User: The target is 5-hydroxyisourate hydrolase, and the site mixes exposed leucines and a tyrosine with several arginines. How can an antibody cover the greasy parts while accommodating charges that are costly to take out of water?

Target sequence: MSLSTHVLDTARGRPAPGLQVTCERRDGDGWQHLTTRETNDDGRIGDLLGREELTAGVHRLTFATGAWAAAHGRETFWPEVTVTFEIAAPDEHHHVPLLLSPFGYSTYRGS

Starting antibody Fv: VH: EVQLVESGAEVKKPGSSVKVSCKASGYTSNEYMMHWVRQAPGQGLEWMGGIIFVLGLTYYAQKFQGRVTITADESTSTAYMELSSLRSEDTAVYYCARASIDYMTKMGVWGQGTTVTVSS VL: QSALTQPASVSGSLGQSVTISCTGTSSEVGPWTFDSWYQQHPGKAPNLMIYDGKRQSGVSNRFSGSKSGNTASLTISGLQAEDEADYYCSSLAYNREWVFGGGTKLTVL

Co-folded model of the target and the binder:
């Protein structure tokens, strides 16, 4: 099982390719950097953390939305978006997508 | 494979309301948008609005804002579209169409349509 | 009036090629928007043919889509009798509404 994400540019109804996503895990009062990846042409990172890397605990994804918007000539209110969530069952797949608009976003636990 | 089954044809009087249902079968995910698109006799397709099931978020065409209400019952995989203050110009076939949240503009699965006739 | 303009009709002979245009206004539909094409036979629901320039699964390679600026094009080569139908382009407009073109009736001669 893995941790994955998907970034959608909802203003255009299309994937958001080339968007940097950083995954961190809570370590005491701080955060341990685990990986930084970019979304592919379909706006996806399918193995942000692989089976051997997936552990229980509080995690966060930071989406570099400001840099992505600048690279694509887009307007954004969001220099970055950070989503904090808990992995309780590391043997399950975890999908944490971002639906991104210039002045709003949504996230949810997907499949 | 996903199939969409809409409710049966309706005959309505001006000033009344109609509520069309659209049930998804063969479906296990709530990660999609259900669109509502209508087509008057001899006319083109007209988008009315839609709902993203997993989030409960609704979108409405401005032309129908205030007259259309779109809802979903996730437990039955059913979307509803209610159009109020009906006029003869609302006589049309009403379609539901499903798009995966991955490509919300890709309406790949359509219901067979519900004919609504508004007459005095 | 739709923000996407299509010719009302086009015609072509069996075996020939036709192209159906779809043009948007820059204030409502820009070159960056997603474009899709739907085929509709009489009495039937629309059927997705092209999305973002790609053919939907099961659609013949005689159908192709392209776009440049504010214009999308659907090209049908090797025309067959069953291609006679209405064709609609669609896009997500800047105001976050899905928009369909007015439709084009294709007649196969």
């Amino acid at each position: 099982m893995s941790l994955s994400t998907h970034v959608l540019d909802t203003a255009r109804g299309r994937p958001a390719p080339g968007l940097q996503v950083t995954c961190e895990r809570r370590d005491g009062d701080g955060w341990q950097h685990l990986t930084t990846r970019e979304t592919n042409d379909d706006g996806r990172i399918g193995d942000l953390l692989g089976r051997e890397e997936l552990t229980a605990g509080v995690h966060r994804l930071t989406f570099a939305t400001g840099a992505w918007a600048a690279a694509h000539g887009r307007e954004t209110f969001w220099p970055e978006v950070t989503v904090t969530f808990e992995i309780a069952a590391p043997d399950e797949h975890h999908h944490v997508p971002l639906l991104l608009s210039p002045f709003g976003y949504s996230t949810y636990r997907g499949s | 494979e996903v199939q969409l089954v809409e409710s049966g044809a309706e005959v309505k009087k001006p000033g009344s309301s109609v509520k069309v249902s659209c049930k998804a079968s063969g479906y296990t995910s709530n990660e999609y948008m259900m669109h509502w698109v209508r087509q008057a006799p001899g006319q083109g397709l007209e988008w009315m609005g839609g709902i993203i099931f997993v989030l409960g978020l609704t979108y409405y065409a401005q032309k129908f804002q205030g007259r259309v209400t779109i809802t979903a019952d996730e437990s039955t995989s059913t979307a509803y579209m209610e159009l109020s203050s009906l006029r003869s110009e609302d006589t049309a076939v009403y379609y539901c169409a499903r798009a995966s949240i991955d490509y919300m503009t890709k309406m790949g699965v359509w219901g067979q349509g519900t004919t609504v006739t508004v007459s005095s | 009036q739709s923000a996407l303009t299509q010719p009302a009709s086009v015609s072509g002979s069996l075996g020939q090629s036709v192209t159906i245009s779809c043009t948007g206004t820059s204030s409502e539909v820009g070159p960056w928007t997603f474009d899709s094409w739907y085929q509709q036979h009489p009495g039937k629901a629309p059927n997705l043919m092209i999305y973002d320039g790609k053919r939907q699964s099961g659609v013949s390679n005689r159908f192709s889509g392209s776009k440049s600026g504010n214009t999308a094009s659907l090209t049908i080569s090797g025309l067959q009798a069953e291609d006679e139908a209405d064709y609609y382009c669609s896009s997500l407009a800047y105001n976050r509404e899905w928009v369909f073109g007015g439709g084009t009736k294709l007649t196969v001669l």

Reply: It needs nonpolar side chains that fit and polar partners in suitable places. Initially, heavy Glu31, Val54, Leu55 and Ile101 gather around target Tyr108, heavy Asp102 pairs with target Arg44, and light Asp52 pairs with target Arg14. Numbering is sequential along each chain. All structures and binding effects here are computed rather than measured, and may be mistaken.

User: What does heavy L55V do?

Reply: Predicted affinity increases, and this variant becomes the working design. In CDR-H2, leucine lies against target Ser106 and Tyr108; valine keeps Tyr108 and meets Leu99 instead of Ser106. The shorter, branched side chain may fit this hydrophobic patch better, outweighing a lost hydrogen bond from the light Thr33 backbone to target Arg14.

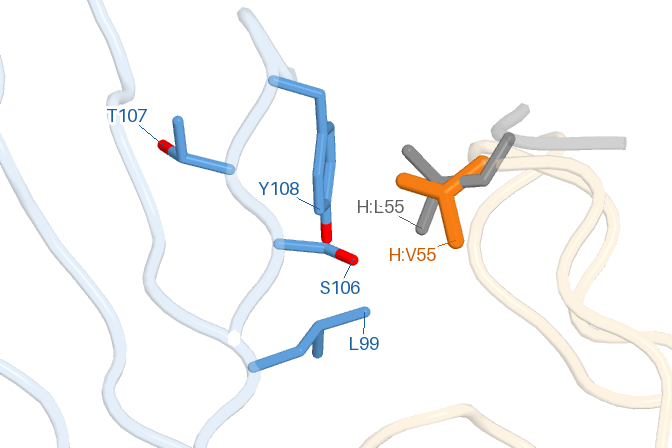
Heavy L55V, with the old side chain gray, the new one orange, and target Leu99, Ser106, Thr107 and Tyr108 blue. Dashes in these pictures mark polar contacts in a single prediction; a bond that most other predictions lack is treated as absent in the text.

User: What about heavy E31F with heavy M104Q?

Reply: The calculation strongly disfavors the pair. In the working design, heavy Glu31 of CDR-H1 rests against target Tyr108 and hydrogen-bonds to it, while heavy Met104 of CDR-H3 covers target Thr10 and shares a backbone hydrogen bond with Gly13. The variant cannot be placed reliably, so its contacts are unknown and either substitution could be responsible.

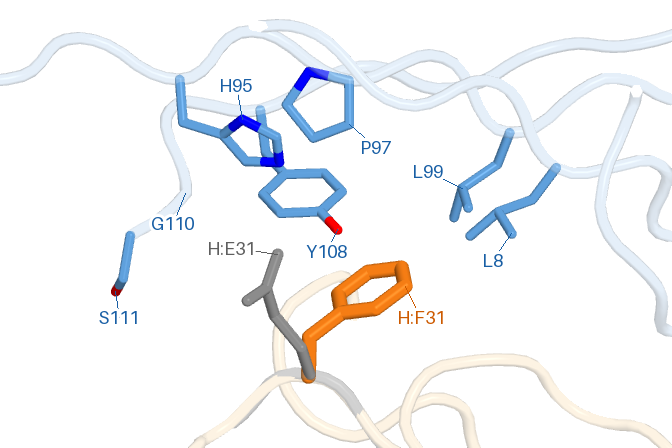
Heavy E31F, overlaid on the earlier design's pose, near target Tyr108, Gly110 and Ser111.

User: And heavy L57F with light R96D?

Reply: This step scores below the working design. Heavy Phe57 presses on target Ser106, which leucine only grazes. In CDR-L3, light Arg96 brushes target Thr10, Ser101 and Pro102, whereas aspartate just reaches Ala11. The added bulk or the charge reversal may be the cost; closer contact with Ser106 does not ensure a gain.

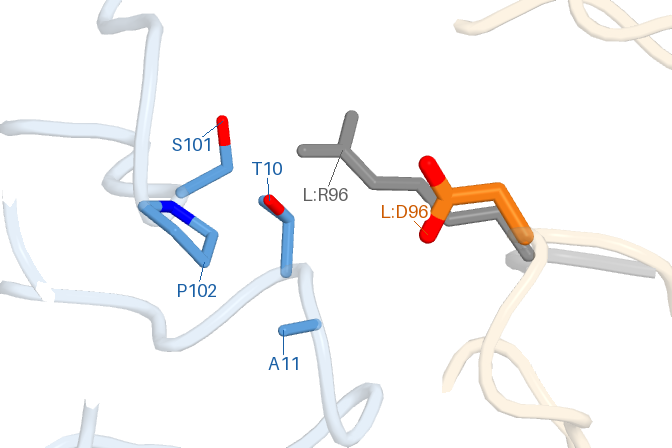
Light R96D beside target Thr10, Ala11, Ser101 and Pro102.

User: How do heavy Y103V and light Y51R fare?

Reply: Predicted affinity decreases. Heavy Tyr103 lies against target Pro15, a common pairing of rings, but valine finds no lasting contact. In the light framework, Arg51 replaces a glancing touch on target Arg14 with a nearby like charge. Heavy Asp102 also loses its hydrogen bond to target His6. Lost packing and repulsion are both plausible causes.

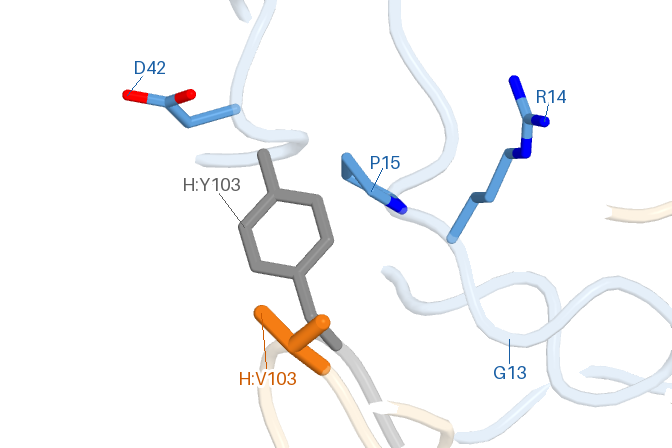
Heavy Y103V with target Gly13, Arg14, Pro15 and Asp42.

User: What happens with heavy I101Y and D102H?

Reply: They are predicted to be highly deleterious. Within CDR-H3, Ile101 nestles against target Leu8 and Leu99, and Asp102 hydrogen-bonds to target His6 and forms a salt bridge with Arg44. No dependable pose emerges for the variant. Adjacent rings may simply crowd this part of the site.

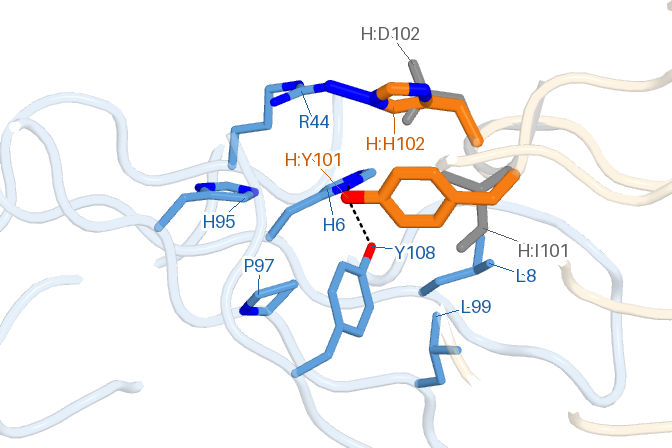
Heavy I101Y and D102H among target His6, Leu8, Arg44 and Leu99.

User: What about heavy L57T with heavy M104N?

Reply: That scores far below the working design. Heavy Leu57 only skims target Ser106, while heavy Met104 engages target Thr10 and Gly13. The new binding geometry is uncertain. Both steps that put a polar amide at heavy 104 fare badly, suggesting that methionine's flexible, nonpolar chain matters, although neither isolates it.

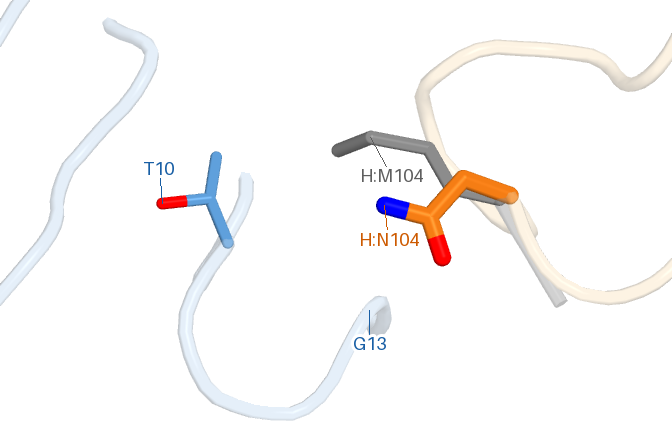
Heavy M104N near target Thr10 and Gly13.

User: And heavy E31L alone?

Reply: Predicted affinity decreases sharply. Leucine offers nonpolar surface but cannot reproduce glutamate's side-chain hydrogen bond to target Tyr108, and the variant has no trustworthy pose. Here the loss belongs to a single substitution, which suggests that this polar contact helps position the antibody.

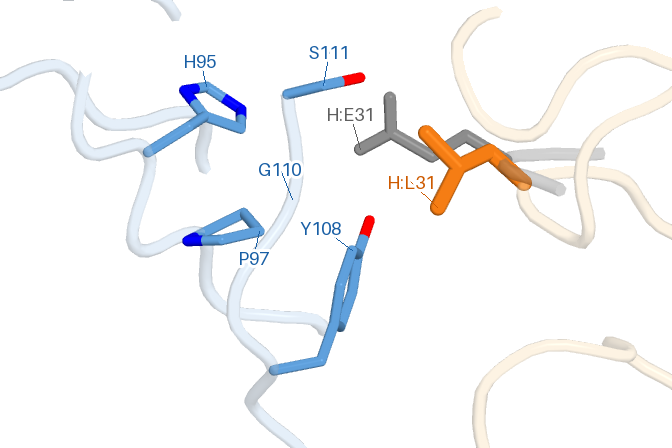
Heavy E31L with target His95, Pro97 and Tyr108.

User: How about heavy E31S with heavy V55Q?

Reply: The pair is heavily disfavored by the calculation. Heavy Glu31 and Val55 both meet target Tyr108, and the valine also touches target Leu99; their replacements cannot be located with confidence. Serine may be too short to make glutamate's hydrogen bond, and glutamine may be too polar for the patch. The working design still carries only heavy L55V.

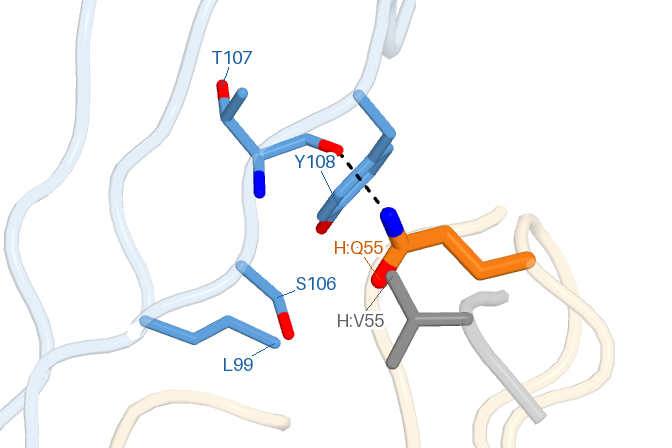
Heavy V55Q beside target Leu99, Ser106 and Tyr108.

User: What do heavy D102S and light Y94G do?

Reply: Predicted affinity increases greatly, and both join the working design. Heavy Ser102 gives up aspartate's hydrogen bond to target His6 and salt bridge to Arg44, and only brushes those residues and their neighbors. Light Gly94 loses tyrosine's faint touch on target Glu75, and heavy Ile101 slips off target Leu99.

These contacts do not explain the gain. Serine might avoid the cost of burying a charge, or glycine might relax CDR-L3, but the effects cannot be separated.

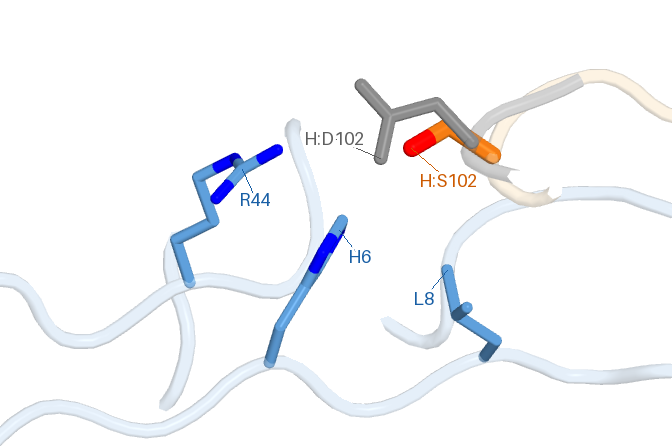
Heavy D102S with target His6, Leu8 and Arg44.

User: And heavy V54I with heavy S102Q?

Reply: This scores below the new working design. Heavy Ile54 contacts target Tyr108 as valine does, and heavy Gln102 settles against target His6, which serine hardly reaches. Heavy Ile101 gains packing with target Leu99 and Tyr108, while heavy Val55 loses the contact it now has with target Ser106. The larger side chains may shift the fit unfavorably.

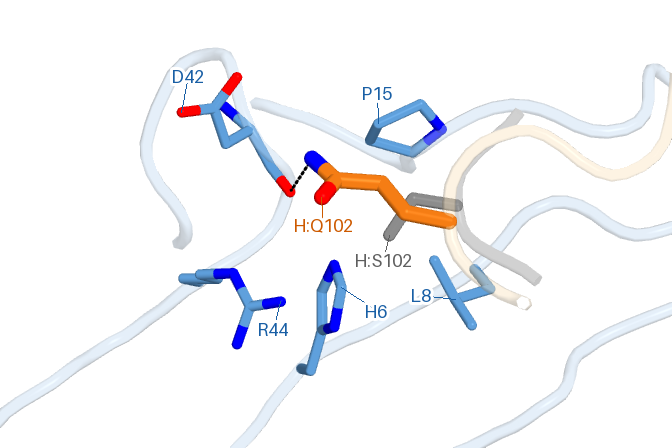
Heavy S102Q near target His6, Pro15 and Arg44.

User: What does light D52K do?

Reply: It is predicted to be severely deleterious. Light Asp52, in CDR-L2, forms a salt bridge with target Arg14. Lysine lies against that arginine but brings positive charge next to positive charge. Replacing attraction with repulsion is the likely cause, since nothing else is substituted.

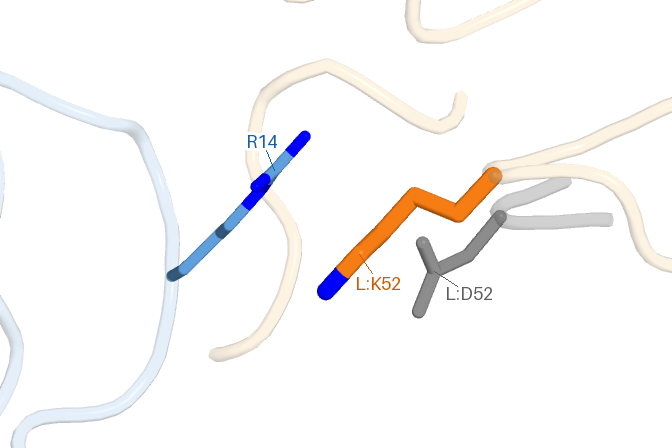
Light D52K beside target Arg14.

User: What about heavy S102D with light T33G?

Reply: The calculation disfavors it by a wide margin. Heavy Asp102 regains its packing with target His6 and salt bridge to Arg44. In CDR-L1, where Thr33 grazes target Arg12 and Arg14, glycine makes a backbone hydrogen bond to Arg14, and light Phe34 moves against that arginine.

However, light Asp35 loses its salt bridge to target Arg14, and heavy Met104 loses its packing and backbone hydrogen bond with target Gly13. Those losses may outweigh the gains, and either substitution could drive them.

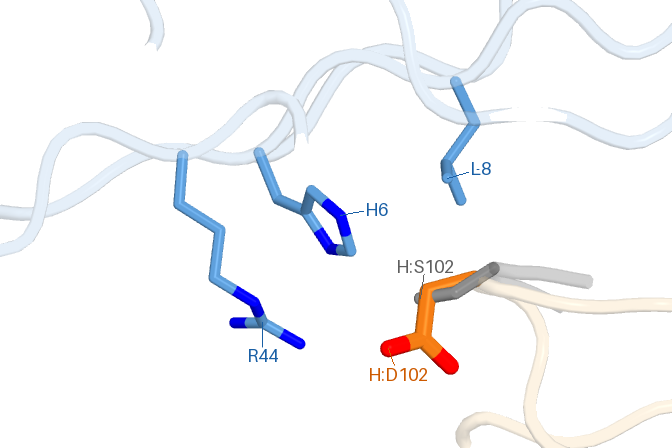
Heavy S102D with target His6, Leu8 and Arg44.

User: How do heavy V54L and S102T fare?

Reply: Predicted affinity decreases. Heavy Leu54 stays on target Tyr108, and heavy Thr102 meets target His6 and Pro15 more closely than serine does. Yet packing is lost between heavy Glu31 and target Tyr108, and between heavy Val55 and target Ser106. Even modest extra bulk at one or both positions seems to disturb neighboring contacts.

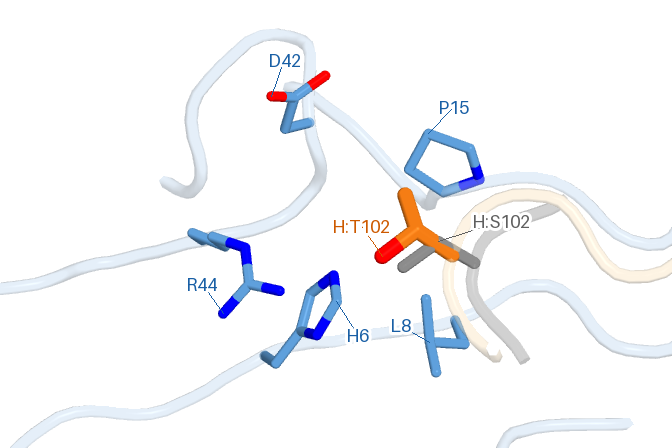
Heavy S102T near target His6, Pro15 and Arg44.

User: And heavy E31L with heavy I101L?

Reply: This step scores far below the working design. It replaces the glutamate bonded to target Tyr108 and reshapes the side chain resting on target Leu8, leaving no reliable pose. Heavy E31L is already very damaging alone in the earlier background, so this says little about leucine at heavy 101.

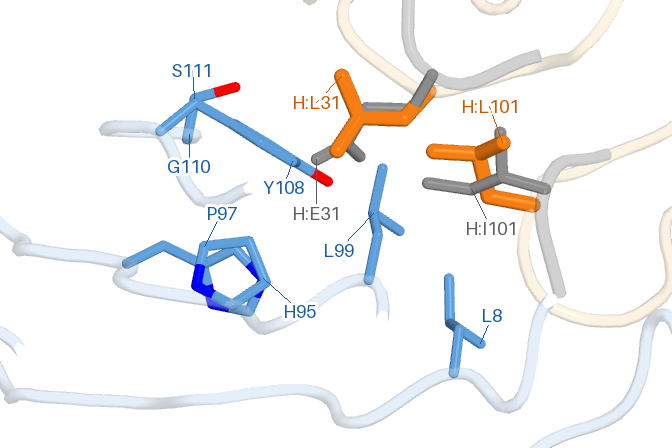
Heavy E31L and I101L among target Leu8, Leu99 and Tyr108.

User: What happens with heavy Y59Q?

Reply: It is predicted to be deleterious. This CDR-H2 tyrosine only just reaches target Thr10, and glutamine keeps no consistent contact. So faint an interaction hardly explains the result; the ring may instead support nearby antibody loops.

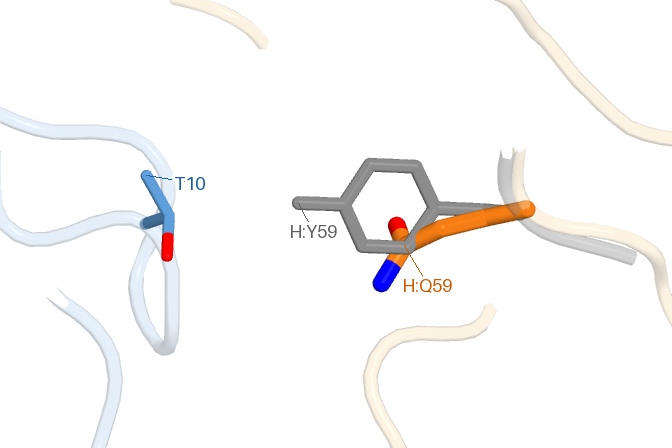
Heavy Y59Q near target Thr10.

User: What about heavy T105G with light N95G?

Reply: The calculation favors the pair, and both enter the working design. Heavy Gly105 grazes target Gly13 just as threonine does. Light Gly95 brushes target Ala11, where asparagine has no stable contact, and heavy Ile101 returns to target Leu99. Removing side chains may let the CDR3 loops settle, though neither substitution can take sole credit.

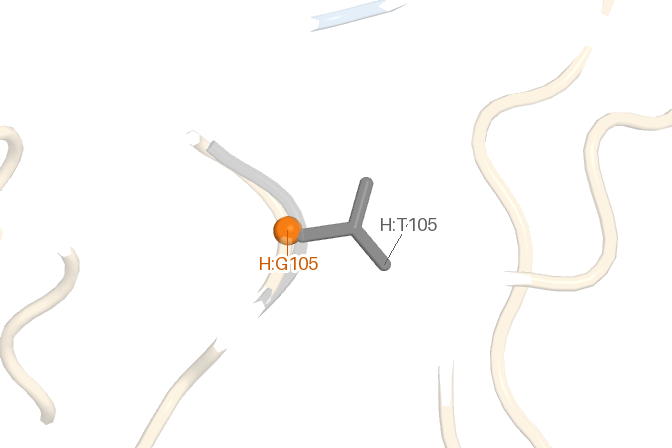
Heavy T105G, with no target residue close enough to be drawn.

User: Which variant ranks highest overall?

Reply: The one carrying heavy L55V, D102S and T105G with light Y94G and N95G. It scores far above the start, and its interface is predicted with confidence.

Its sequence: VH: EVQLVESGAEVKKPGSSVKVSCKASGYTSNEYMMHWVRQAPGQGLEWMGGIIFVVGLTYYAQKFQGRVTITADESTSTAYMELSSLRSEDTAVYYCARASISYMGKMGVWGQGTTVTVSS VL: QSALTQPASVSGSLGQSVTISCTGTSSEVGPWTFDSWYQQHPGKAPNLMIYDGKRQSGVSNRFSGSKSGNTASLTISGLQAEDEADYYCSSLAGGREWVFGGGTKLTVL

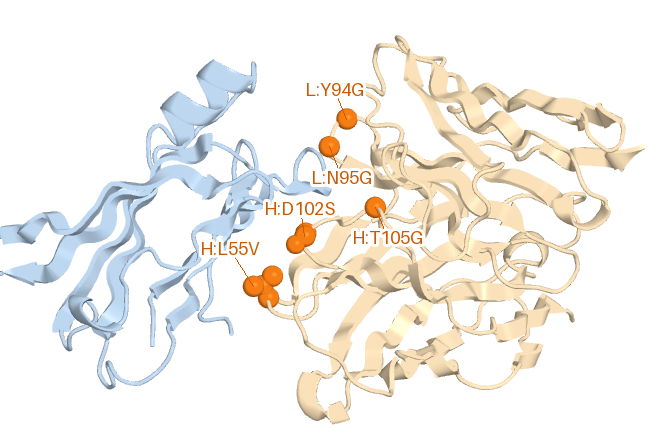
The whole final complex, with the target pale blue, the binder pale orange and side chains that differ from the start as orange spheres.

User: What does this target want from a binder?

Reply: The predictions favor aliphatic cover over target Leu8, Leu99 and Tyr108, supplied by heavy Ile52, Val54, Val55 and Ile101, with heavy Glu31 hydrogen-bonding to that tyrosine. They also favor carboxylates at light 35 and 52 facing target Arg14. Single substitutions give the clearest support, among these, to heavy Glu31, heavy Val55 and light Asp52.

Elsewhere in the favored model, heavy Tyr103 sets its ring against target Pro15 and hydrogen-bonds to Asp42. Heavy Met104 covers target Thr10 and Gly13, pairing backbones with the latter, and light Leu92 rests on target Arg12. Small residues at heavy 102 and 105 and light 94 and 95 are preferred, on the evidence of paired substitutions.

The predictions argue against positive charge near target Arg14, against replacing heavy Glu31 or Tyr59 and, less directly, against amides at heavy 104 or extra bulk at heavy 54 and 102. They also caution against adding a contact, even a salt bridge, at the expense of the surrounding fit.